# Mutational analysis of an antibody Fv modelled against a BEACH domain-containing protein

The target is a BEACH domain-containing protein, with the sequence: MQTLTDNRLDFHQKLEFVWDETFLTGKTYFQPPSNIKLEYPCMVYEPSGIENRNADNEPYRRNFRYSVKVISKSPLHPVIDRLLNFKYCTYDRHYVADGLNHDVFTIYN

The starting Fv, numbered sequentially along each chain, is: VH: QVQLVQSGAEVKKPGASVKVSCKASGYTFTDYTIHWVRQAPGQRLEWMGDIYVIADVTGYNQKFKGRVTITRDTSASTAYMELSSLRSEDTAVYYCARGKGGRLDSWGQGTLVTVSS VL: DIVMTQSPLSLPVTPGEPASISCRSRQSLLLSNGINPLAWYLQKPGQSPQLLIYKASNRFSGVPDRFSGSGSGTDFTLKISRVEAEDVGVYYCFQLLQLPYTFGGGTKLEIK

Backbone model:
Amino acid sequence: MQTLTDNRLDFHQKLEFVWDETFLTGKTYFQPPSNIKLEYPCMVYEPSGIENRNADNEPYRRNFRYSVKVISKSPLHPVIDRLLNFKYCTYDRHYVADGLNHDVFTIYN
Amino acid sequence: QVQLVQSGAEVKKPGASVKVSCKASGYTFTDYTIHWVRQAPGQRLEWMGDIYVIADVTGYNQKFKGRVTITRDTSASTAYMELSSLRSEDTAVYYCARGKGGRLDSWGQGTLVTVSS
Amino acid sequence: DIVMTQSPLSLPVTPGEPASISCRSRQSLLLSNGINPLAWYLQKPGQSPQLLIYKASNRFSGVPDRFSGSGSGTDFTLKISRVEAEDVGVYYCFQLLQLPYTFGGGTKLEIK
């Protein structure tokens, strides 16, 4: 069964792929401390849950839920489109704070 | 030497499905994206979709709307493109291409799929 | 879909003379970081396409320096400073800004 650390590193790599395929130079932050000055555009993500699927009274597989925020000075439609192609992705909301666009997703990995 | 070798030509009837394979060699298969591009006779190249091999994340051209499925088998260093509900206008040469940062820098030899009644 | 329009459709050229191929996108391809995700491919007769230029102006490894790409936003140009017989084929521009990625209609380069 995949550990949380292994799943997170795999997921981080998938998010880095989004930057590569959209030609955008962005930063990917896992649970950054509140005192870190973020560079934009960026993705900020954190774990938001773990879901087990069972077979024969044992976990069949483990689904790790992440909250992902895309934060940018200008709209990043190519990034949003690629994230929406993730197999288990929900686009939760968009908002503007401090002049920055925030696009929020729930993605299972 | 980077090489992409595709499965052989196919003749299909309308309504059938086709699955084209693309076997990679000479590089680390999981480090690259595989793209699928087709070309109907006398027509421009048309992008169908891609797969980021290590992550199993796909992107599709909505024109094909659920008729195309791109997959891979990392143990066989092989990507696949399956096109269902075939129509005569799907007659084309189908190419796979290796990509990194959007550069399609190595292409398979092409697979002719002919759809006729 | 981003429509890519190429001109001319056919370009007969005398060997040794220059050639210029235009590609126009219906919307700007320019990203906020200054990159234009536009590529140029050559498909020689009976062959698979081959990459020439990426990011509008970057020559791919092994491509002769007589090939150059330029342009930004909506207007892009591929130039061949001295056409050789081996340059015959169809040239395609290709945008990678957003899905679906799209090719131009092609420009057929022919020897007069």
């Amino acid at each position: 069964m995949q550990t949380l650390t292994d799943n997170r590193l795999d997921f981080h790599q998938k998010l880095e792929f989004v930057w590569d395929e959209t030609f955008l130079t962005g930063k990917t932050y896992f649970q950054p401390p509140s005192n870190i000055k973020l560079e934009y555009p960026c993705m900020v993500y954190e774990p938001s849950g773990i879901e087990n699927r069972n077979a024969d009274n044992e976990p069949y597989r483990r689904n790790f839920r992440y909250s992902v925020k895309v934060i940018s000075k200008s709209p990043l439609h190519p990034v949003i489109d690629r994230l929406l192609n993730f197999k288990y992705c929900t686009y939760d909301r968009h908002y503007v704070a401090d002049g920055l666009n925030h696009d929020v997703f729930t993605i299972y990995n | 030497q980077v090489q992409l070798v595709q499965s052989g030509a196919e003749v299909k009837k309308p309504g059938a499905s086709v699955k084209v394979s693309c076997k990679a060699s000479g590089y680390t298969f999981t480090d690259y994206t595989i793209h699928w591009v087709r070309q109907a006779p006398g027509q421009r190249l048309e992008w169908m979709g891609d797969i980021y091999v290590i992550a199993d994340v796909t992107g599709y051209n909505q024109k094909f709307k659920g008729r195309v499925t791109i997959t891979r088998d990392t143990s066989a260093s092989t990507a696949y493109m399956e096109l269902s509900s075939l129509r005569s206008e799907d007659t084309a040469v189908y190419y796979c291409a290796r990509g990194k940062g959007g550069r399609l820098d190595s292409w398979g030899q092409g697979t002719l799929v002919t759809v006729s009644s | 879909d981003i429509v890519m329009t190429q001109s001319p459709l056919s370009l007969p050229v005398t060997p040794g003379e220059p050639a210029s191929i235009s590609c126009r996108s219906r919307q700007s391809l320019l990203l906020s970081n200054g990159i234009n995700p536009l590529a140029w491919y050559l498909q020689k007769p009976g062959q698979s396409p081959q990459l020439l230029i990426y990011k509008a102006s970057n020559r791919f490894s092994g491509v002769p320096d007589r090939f150059s790409g330029s342009g930004s936003g909506t207007d892009f140009t591929l130039k061949i400073s001295r056409v050789e017989a081996e340059d015959v084929g169809v040239y395609y521009c290709f945008q990678l800004l957003q899905l679906p990625y799209t090719f131009g209609g092609g420009t057929k380069l022919e020897i007069k």

All complexes are computed models, and each mutation's effect on binding is inferred from them rather than measured.

## Step 1. VH 55, VH 101 and VL 96

With threonine in place of VH Ala55, arginine in place of VH Gly101 and isoleucine in place of VL Leu96, the predicted effect is neutral. Thr55 still meets target Lys14, and Ile96 target Phe23. Arg101 reaches Phe23 and forms a salt bridge with target Asp20, but this brings no net gain, and the parent sequence stays.

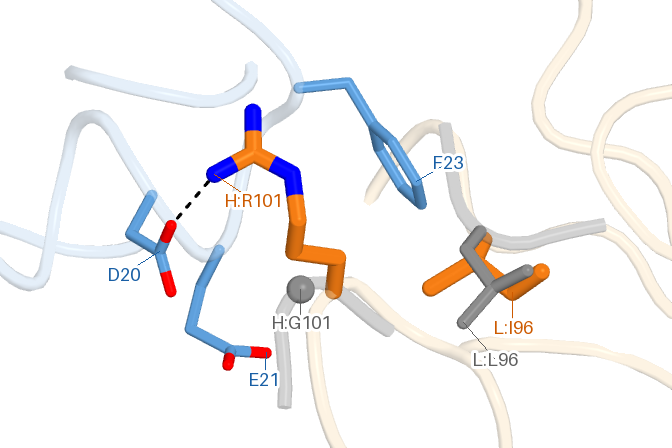
VH Gly101 to arginine and VL Leu96 to isoleucine near target Asp20, Glu21 and Phe23, with old side chains gray, new ones orange and target residues blue. Throughout, dashed lines are the polar contacts of just the one model drawn; only those that persist from model to model count as bonds in the text.

## Step 2. VH 102 and VL 55

Isoleucine in place of VH Gly102, together with phenylalanine in place of VL Lys55, is predicted to be deleterious. In the parent, Gly102 grazes target Glu21 and Phe23, and Lys55 lies against Phe23. The variant cannot be placed reliably, so crowding around that ring is only a possibility.

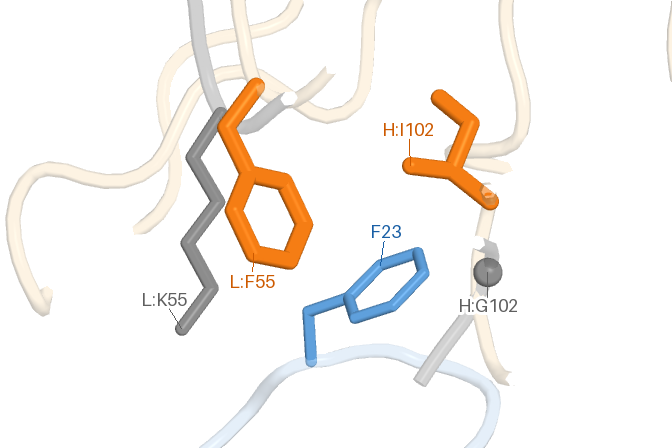
VL Lys55 to phenylalanine and VH Gly102 to isoleucine, with target Phe23.

## Step 3. VL 37

The Fv with lysine in place of VL Pro37 is predicted to bind more weakly. This CDR-L1 proline offers a compact, nonpolar surface to target Phe23. No dependable complex emerges with lysine, whose long, flexible side chain may fit poorly where a rigid ring sat.

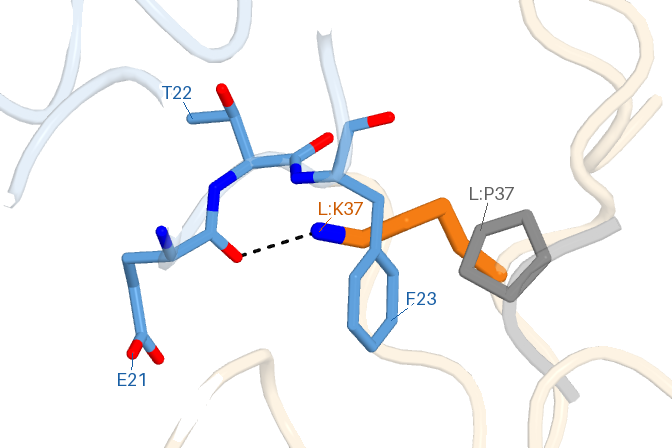
VL Pro37 to lysine, with target Glu21, Thr22 and Phe23.

## Step 4. VH 57 and VL 32

Alanine in place of VH Val57 and tyrosine in place of VL Ser32 are together favored by the calculation, and both enter the parent sequence. Ala57 keeps the contact with target Phe86. Whereas Ser32 only brushed target Ser74, Tyr32 spreads over the hydrophobic Leu24, Pro41 and Leu76. A close approach of like charges, VH Asp50 and target Glu21, also disappears. The added aromatic surface is a plausible cause, although neither mutation is tested alone.

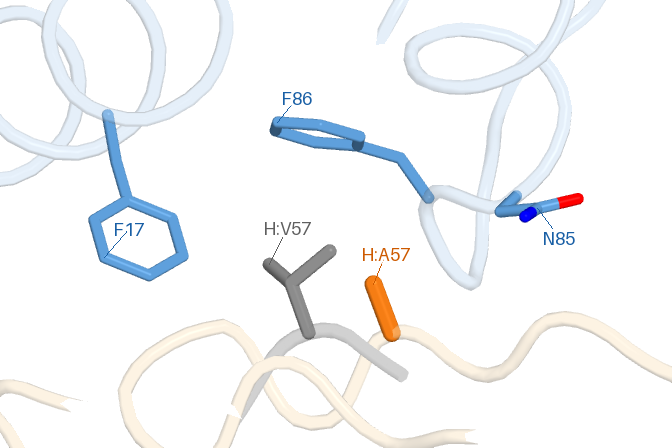
VH Val57 to alanine, with target Phe17, Asn85 and Phe86.

## Step 5. VL 32 and VL 37

For isoleucine in place of VL Tyr32 and leucine in place of VL Pro37, the predicted effect is strongly negative. The pair removes the ring covering target Leu24, Pro41 and Leu76 and the proline beside Phe23. The resulting pose is uncertain, but hydrophobicity alone seems insufficient in this loop.

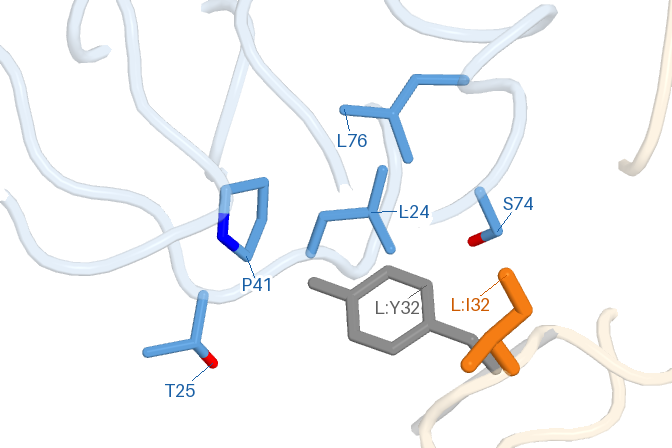
VL Tyr32 to isoleucine, laid onto the parent's pose, with target Leu24, Thr25, Pro41, Ser74 and Leu76.

## Step 6. VH 33

With valine in place of VH Thr33, the Fv is predicted to bind much more tightly, and the mutation is carried forward. Threonine makes only glancing contact with target Phe17 and Glu21, whereas valine sits against both. The exchange of a hydroxyl for a methyl preserves the branched shape, and probably spares a polar group from burial beside the phenyl ring.

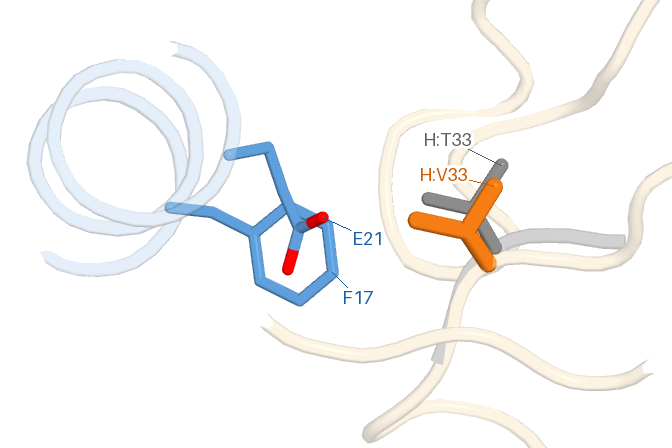
VH Thr33 to valine, with target Phe17 and Glu21.

## Step 7. VL 35, VL 99 and VL 101

Tyrosine in place of VL Ile35, lysine in place of VL Leu99 and threonine in place of VL Tyr101 give a variant that is far inferior by the score. In the parent, Ile35 touches target Phe23, Leu99 rests against target Arg82, and Tyr101 hydrogen-bonds to that arginine. Lysine could repel Arg82 and threonine may be too short to reach it, but no reliable model confirms either idea.

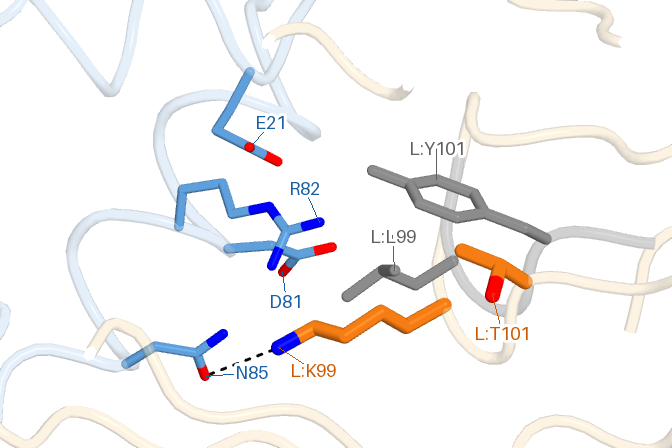
VL Leu99 to lysine and VL Tyr101 to threonine, with target Glu21, Asp81, Arg82 and Asn85.

## Step 8. VL 97

Serine in place of VL Leu97 is disfavored by the calculation. Both residues merely skim target Pro78, so the contacts do not explain the result. Leucine may help to support the shape of CDR-L3.

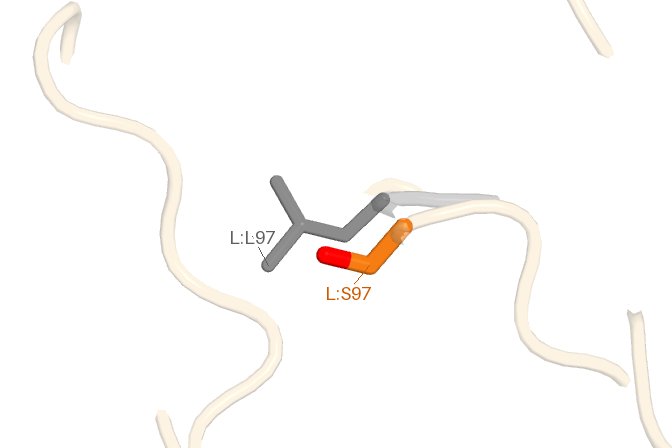
VL Leu97 to serine, with no target residue near enough to be drawn.

## Step 9. VH 54 and VL 32

Combining threonine in place of VH Ile54 with leucine in place of VL Tyr32 is predicted to be highly deleterious. Thr54 keeps target Lys14 and adds a backbone hydrogen bond there, but gives up Gln13 and Phe17. Leu32 leaves target Leu24 and Pro41 and scarcely reaches Ser74. Both chains thus lose nonpolar contact, which the new bond apparently cannot offset.

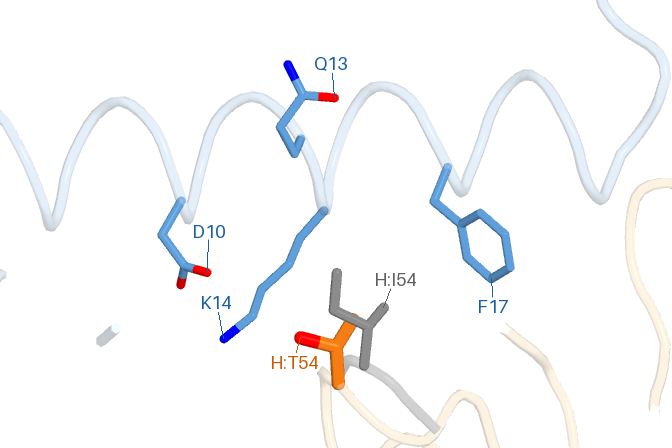
VH Ile54 to threonine, with target Asp10, Gln13, Lys14 and Phe17.

## Step 10. VH 31, VH 58 and VH 101

The variant with glutamate in place of VH Asp31, asparagine in place of VH Thr58 and lysine in place of VH Gly101 is superior by the score and becomes the parent sequence. Position 31 remains marginal to target Phe17, and the backbone hydrogen bonds from 58 to target Asn85 and from 101 to target Glu21 persist. The new contact is that of Lys101 with target Asp20. A positive side chain suits this acidic patch, yet arginine here belonged to a neutral combination in step 1, so lysine cannot be given sole credit.

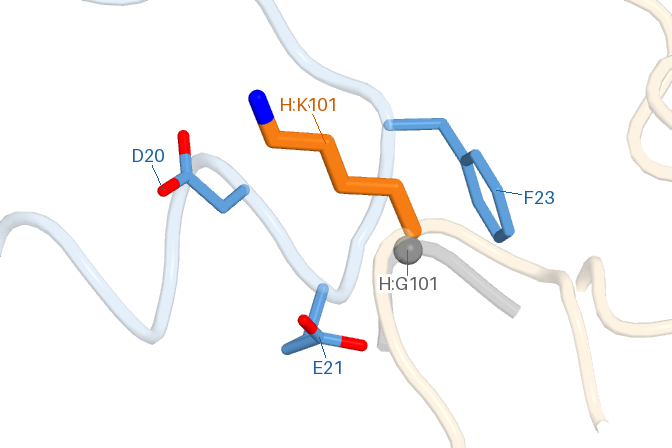
VH Gly101 to lysine, with target Asp20, Glu21 and Phe23.

## Step 11. VH 54

Leucine in place of VH Ile54 has a negative predicted effect. It retains target Lys14 but trades Phe17 for Gln13. Because the two side chains are isomers, the difference probably lies in shape, with isoleucine presenting its nonpolar surface better to the aromatic ring.

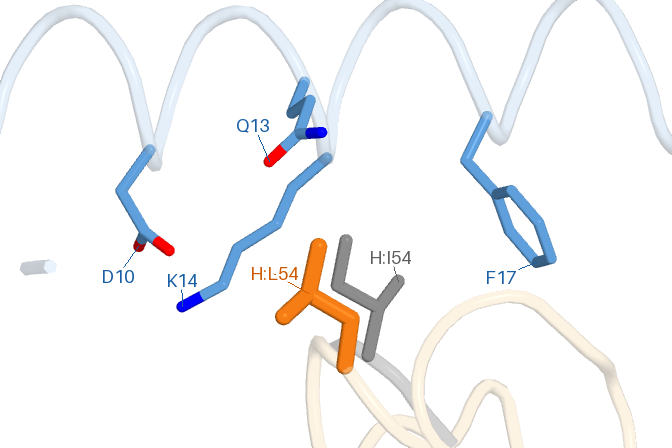
VH Ile54 to leucine, with target Asp10, Gln13, Lys14 and Phe17.

## Step 12. VL 33

With aspartate in place of VL Asn33, binding is predicted to weaken. Asparagine hydrogen-bonds to the backbone of target Phe23, whereas aspartate bonds to Thr25, and VL Ile35 loses its contact with Phe23. Unlike an amide, a carboxylate cannot donate a hydrogen bond, which may explain the change of partner and the looser fit.

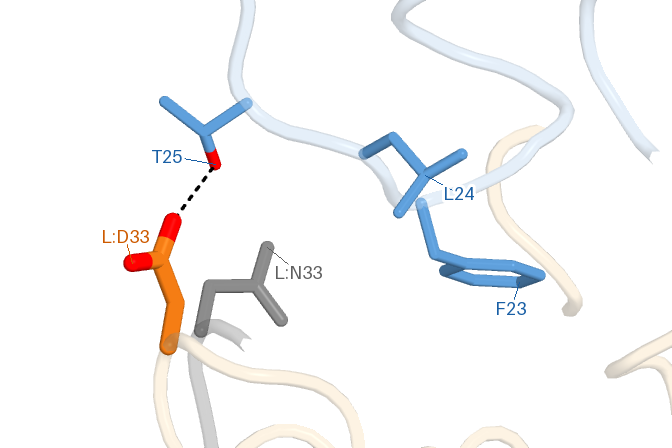
VL Asn33 to aspartate, with target Phe23, Leu24 and Thr25.

## Step 13. VH 31, VH 33 and VL 96

The calculation strongly disfavors isoleucine in place of VH Glu31, lysine in place of VH Val33 and tryptophan in place of VL Leu96 taken together. No trustworthy pose is obtained. Glu31 is peripheral, so the likelier causes are a charge where valine meets target Phe17 and Glu21, or a bulky indole where leucine meets target Phe23.

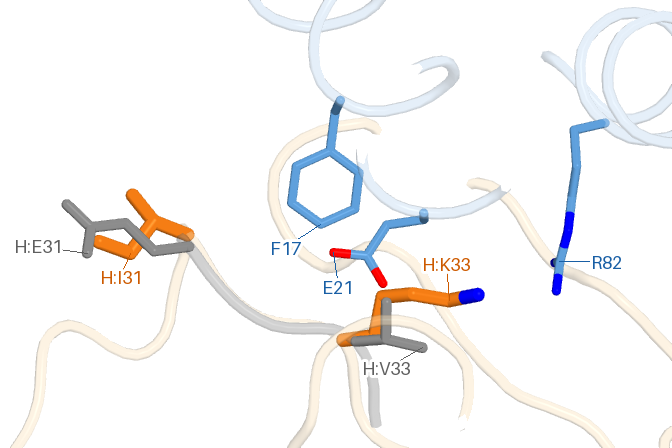
VH Val33 to lysine and VH Glu31 to isoleucine, laid onto the parent's pose, with target Phe17, Glu21 and Arg82.

## Step 14. VH 31 and VL 37

An Fv with serine in place of VH Glu31 and glutamate in place of VL Pro37 is predicted to bind far more weakly. Its placement is again unresolved. Glu31 hardly meets target Phe17, so suspicion falls on losing the proline beside target Phe23, as in step 3.

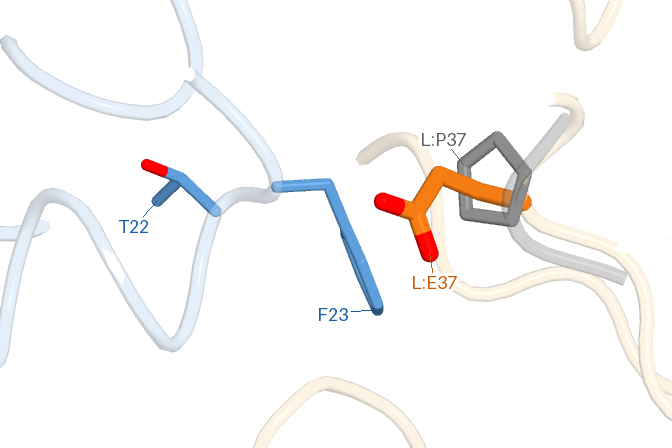
VL Pro37 to glutamate, laid onto the parent's pose, with target Thr22 and Phe23.

## Step 15. VH 55 and VL 55

Glutamate in place of VH Ala55, with methionine in place of VL Lys55, is markedly inferior by the score. The Fv adopts a different pose. Glu55 forms a salt bridge with target Arg8, whereas alanine lay against Lys14 and Phe86, and Met55 meets target Phe17 instead of Phe23. These contacts belong to another arrangement and do not reveal which mutation unsettles the original one.

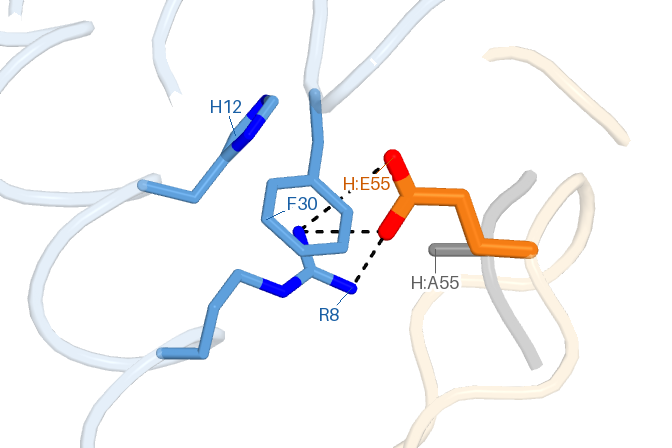
VH Ala55 to glutamate, with the parent laid onto the new pose, near target Arg8, His12 and Phe30.

## Step 16. VL 31, VL 33 and VL 37

The predicted effect of tyrosine in place of VL Leu31, serine in place of VL Asn33 and arginine in place of VL Pro37 is sharply negative. All the original residues engage target Phe23, with Leu31 also touching Leu24. The model settles on no credible complex, perhaps because so much of the pocket around Phe23 is altered at once.

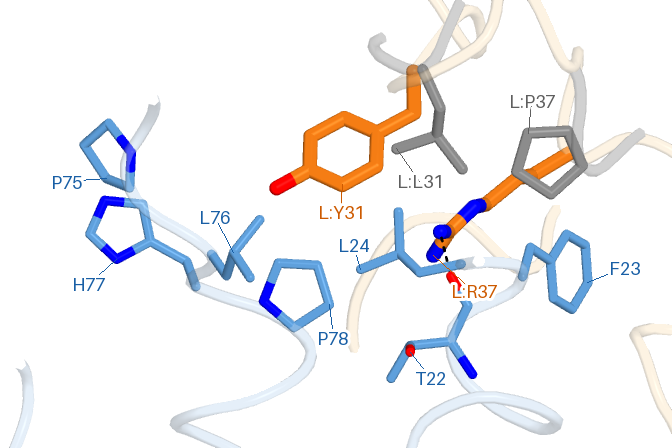
VL Leu31 to tyrosine and VL Pro37 to arginine, with target Thr22 to Leu24 and Pro75 to Pro78.

## Step 17. VH 31 and VH 54

Tyrosine in place of VH Glu31 and methionine in place of VH Ile54 are jointly predicted to be deleterious. Despite its size, Tyr31 only grazes target Gln13 and Phe17. Met54 contacts Gln13 and Lys14 but, like threonine and leucine before it, loses Phe17, suggesting that this contact is what makes isoleucine preferable.

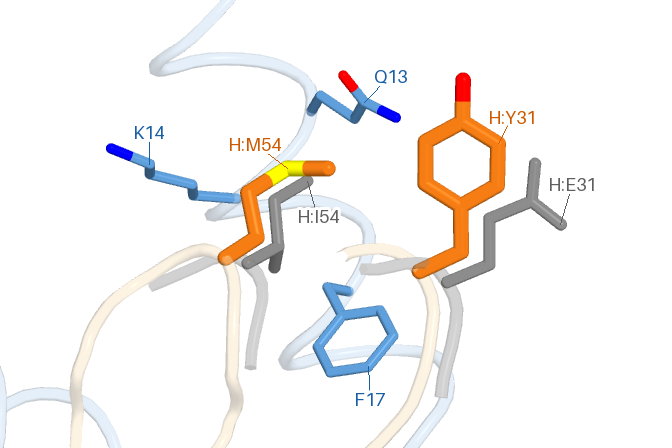
VH Ile54 to methionine and VH Glu31 to tyrosine, with target Gln13, Lys14 and Phe17.

## Step 18. VH 32 and VL 37

With tryptophan in place of VH Tyr32 and arginine in place of VL Pro37, much weaker binding is predicted. Tyr32 brushed target Phe17, while Trp32 makes no consistent contact. Arg37 lies along target Thr22 and Phe23 and hydrogen-bonds to the Thr22 backbone. VH Lys101 gains target Phe23, VL Leu99 gains target Asp81, and VH Asn58 pairs backbone to backbone with target Asn85. However, VL Leu31 and Leu96 both lose Phe23, and VH Ile54 loses target Lys14. The new contacts appear to be poor substitutes for the original nonpolar fit.

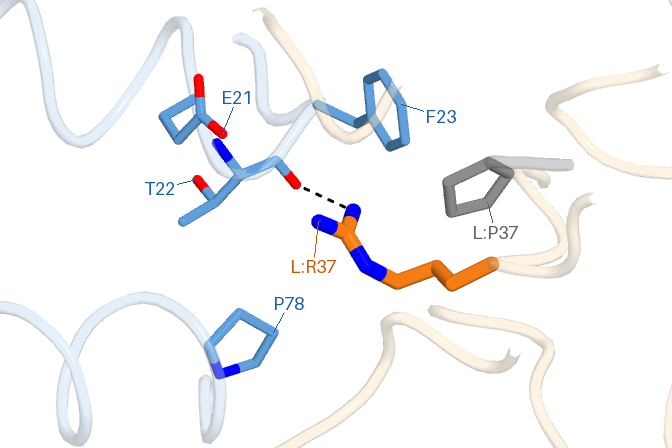
VL Pro37 to arginine, with target Glu21, Thr22, Phe23 and Pro78.

## The resulting design and the target's preferences

The best design is that of step 10, with VH Glu31, Val33, Ala57, Asn58 and Lys101 and VL Tyr32. It is far superior to the start by the score, and its interface is modelled with confidence.

Its sequence is: VH: QVQLVQSGAEVKKPGASVKVSCKASGYTFTEYVIHWVRQAPGQRLEWMGDIYVIADANGYNQKFKGRVTITRDTSASTAYMELSSLRSEDTAVYYCARGKKGRLDSWGQGTLVTVSS VL: DIVMTQSPLSLPVTPGEPASISCRSRQSLLLYNGINPLAWYLQKPGQSPQLLIYKASNRFSGVPDRFSGSGSGTDFTLKISRVEAEDVGVYYCFQLLQLPYTFGGGTKLEIK

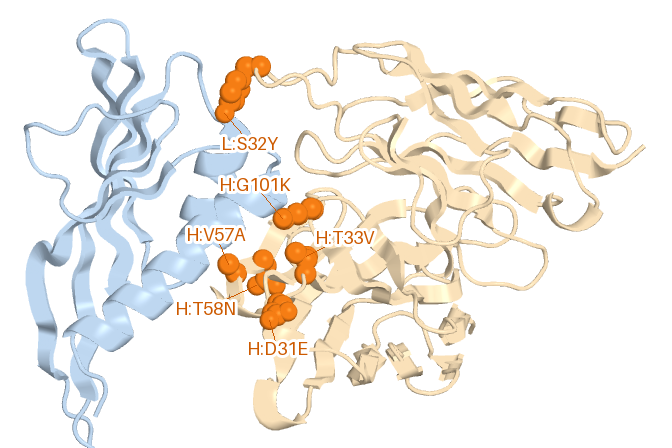
The final complex, with the target pale blue, the Fv pale orange and side chains that differ from the start as orange spheres.

The predictions favor a close, largely nonpolar fit around two target phenylalanines. Phe23, in a loop, is enclosed by VL Leu31, Ile35, Pro37, Lys55 and Leu96, with the VL Asn33 amide bonding to its backbone and the aromatic VL Tyr32 covering neighboring Leu24 and Pro41. The helical Phe17 is met by VH Tyr52 and the β-branched, hydrophobic VH Val33 and Ile54, with Val33 providing the clearest single gain.

Around these sites, the models retain small side chains at VH 55 and 57 against target Phe86, and complementary polar groups elsewhere. Target Arg82 takes a salt bridge from VH Asp50 and hydrogen bonds from VH Tyr52 and VL Tyr101. Target Lys87 pairs with VH Asp56, and target Asp20 accommodates VH Lys101.

The calculations argue against replacing VL Pro37 or VH Ile54, placing an acid at VL 33 and shortening VL Leu97 to serine. Combinations that exchange VL Tyr32 for an aliphatic residue also fare badly. A new salt bridge or hydrogen bond is not expected to help if it comes at the cost of the fit around Phe17 or Phe23.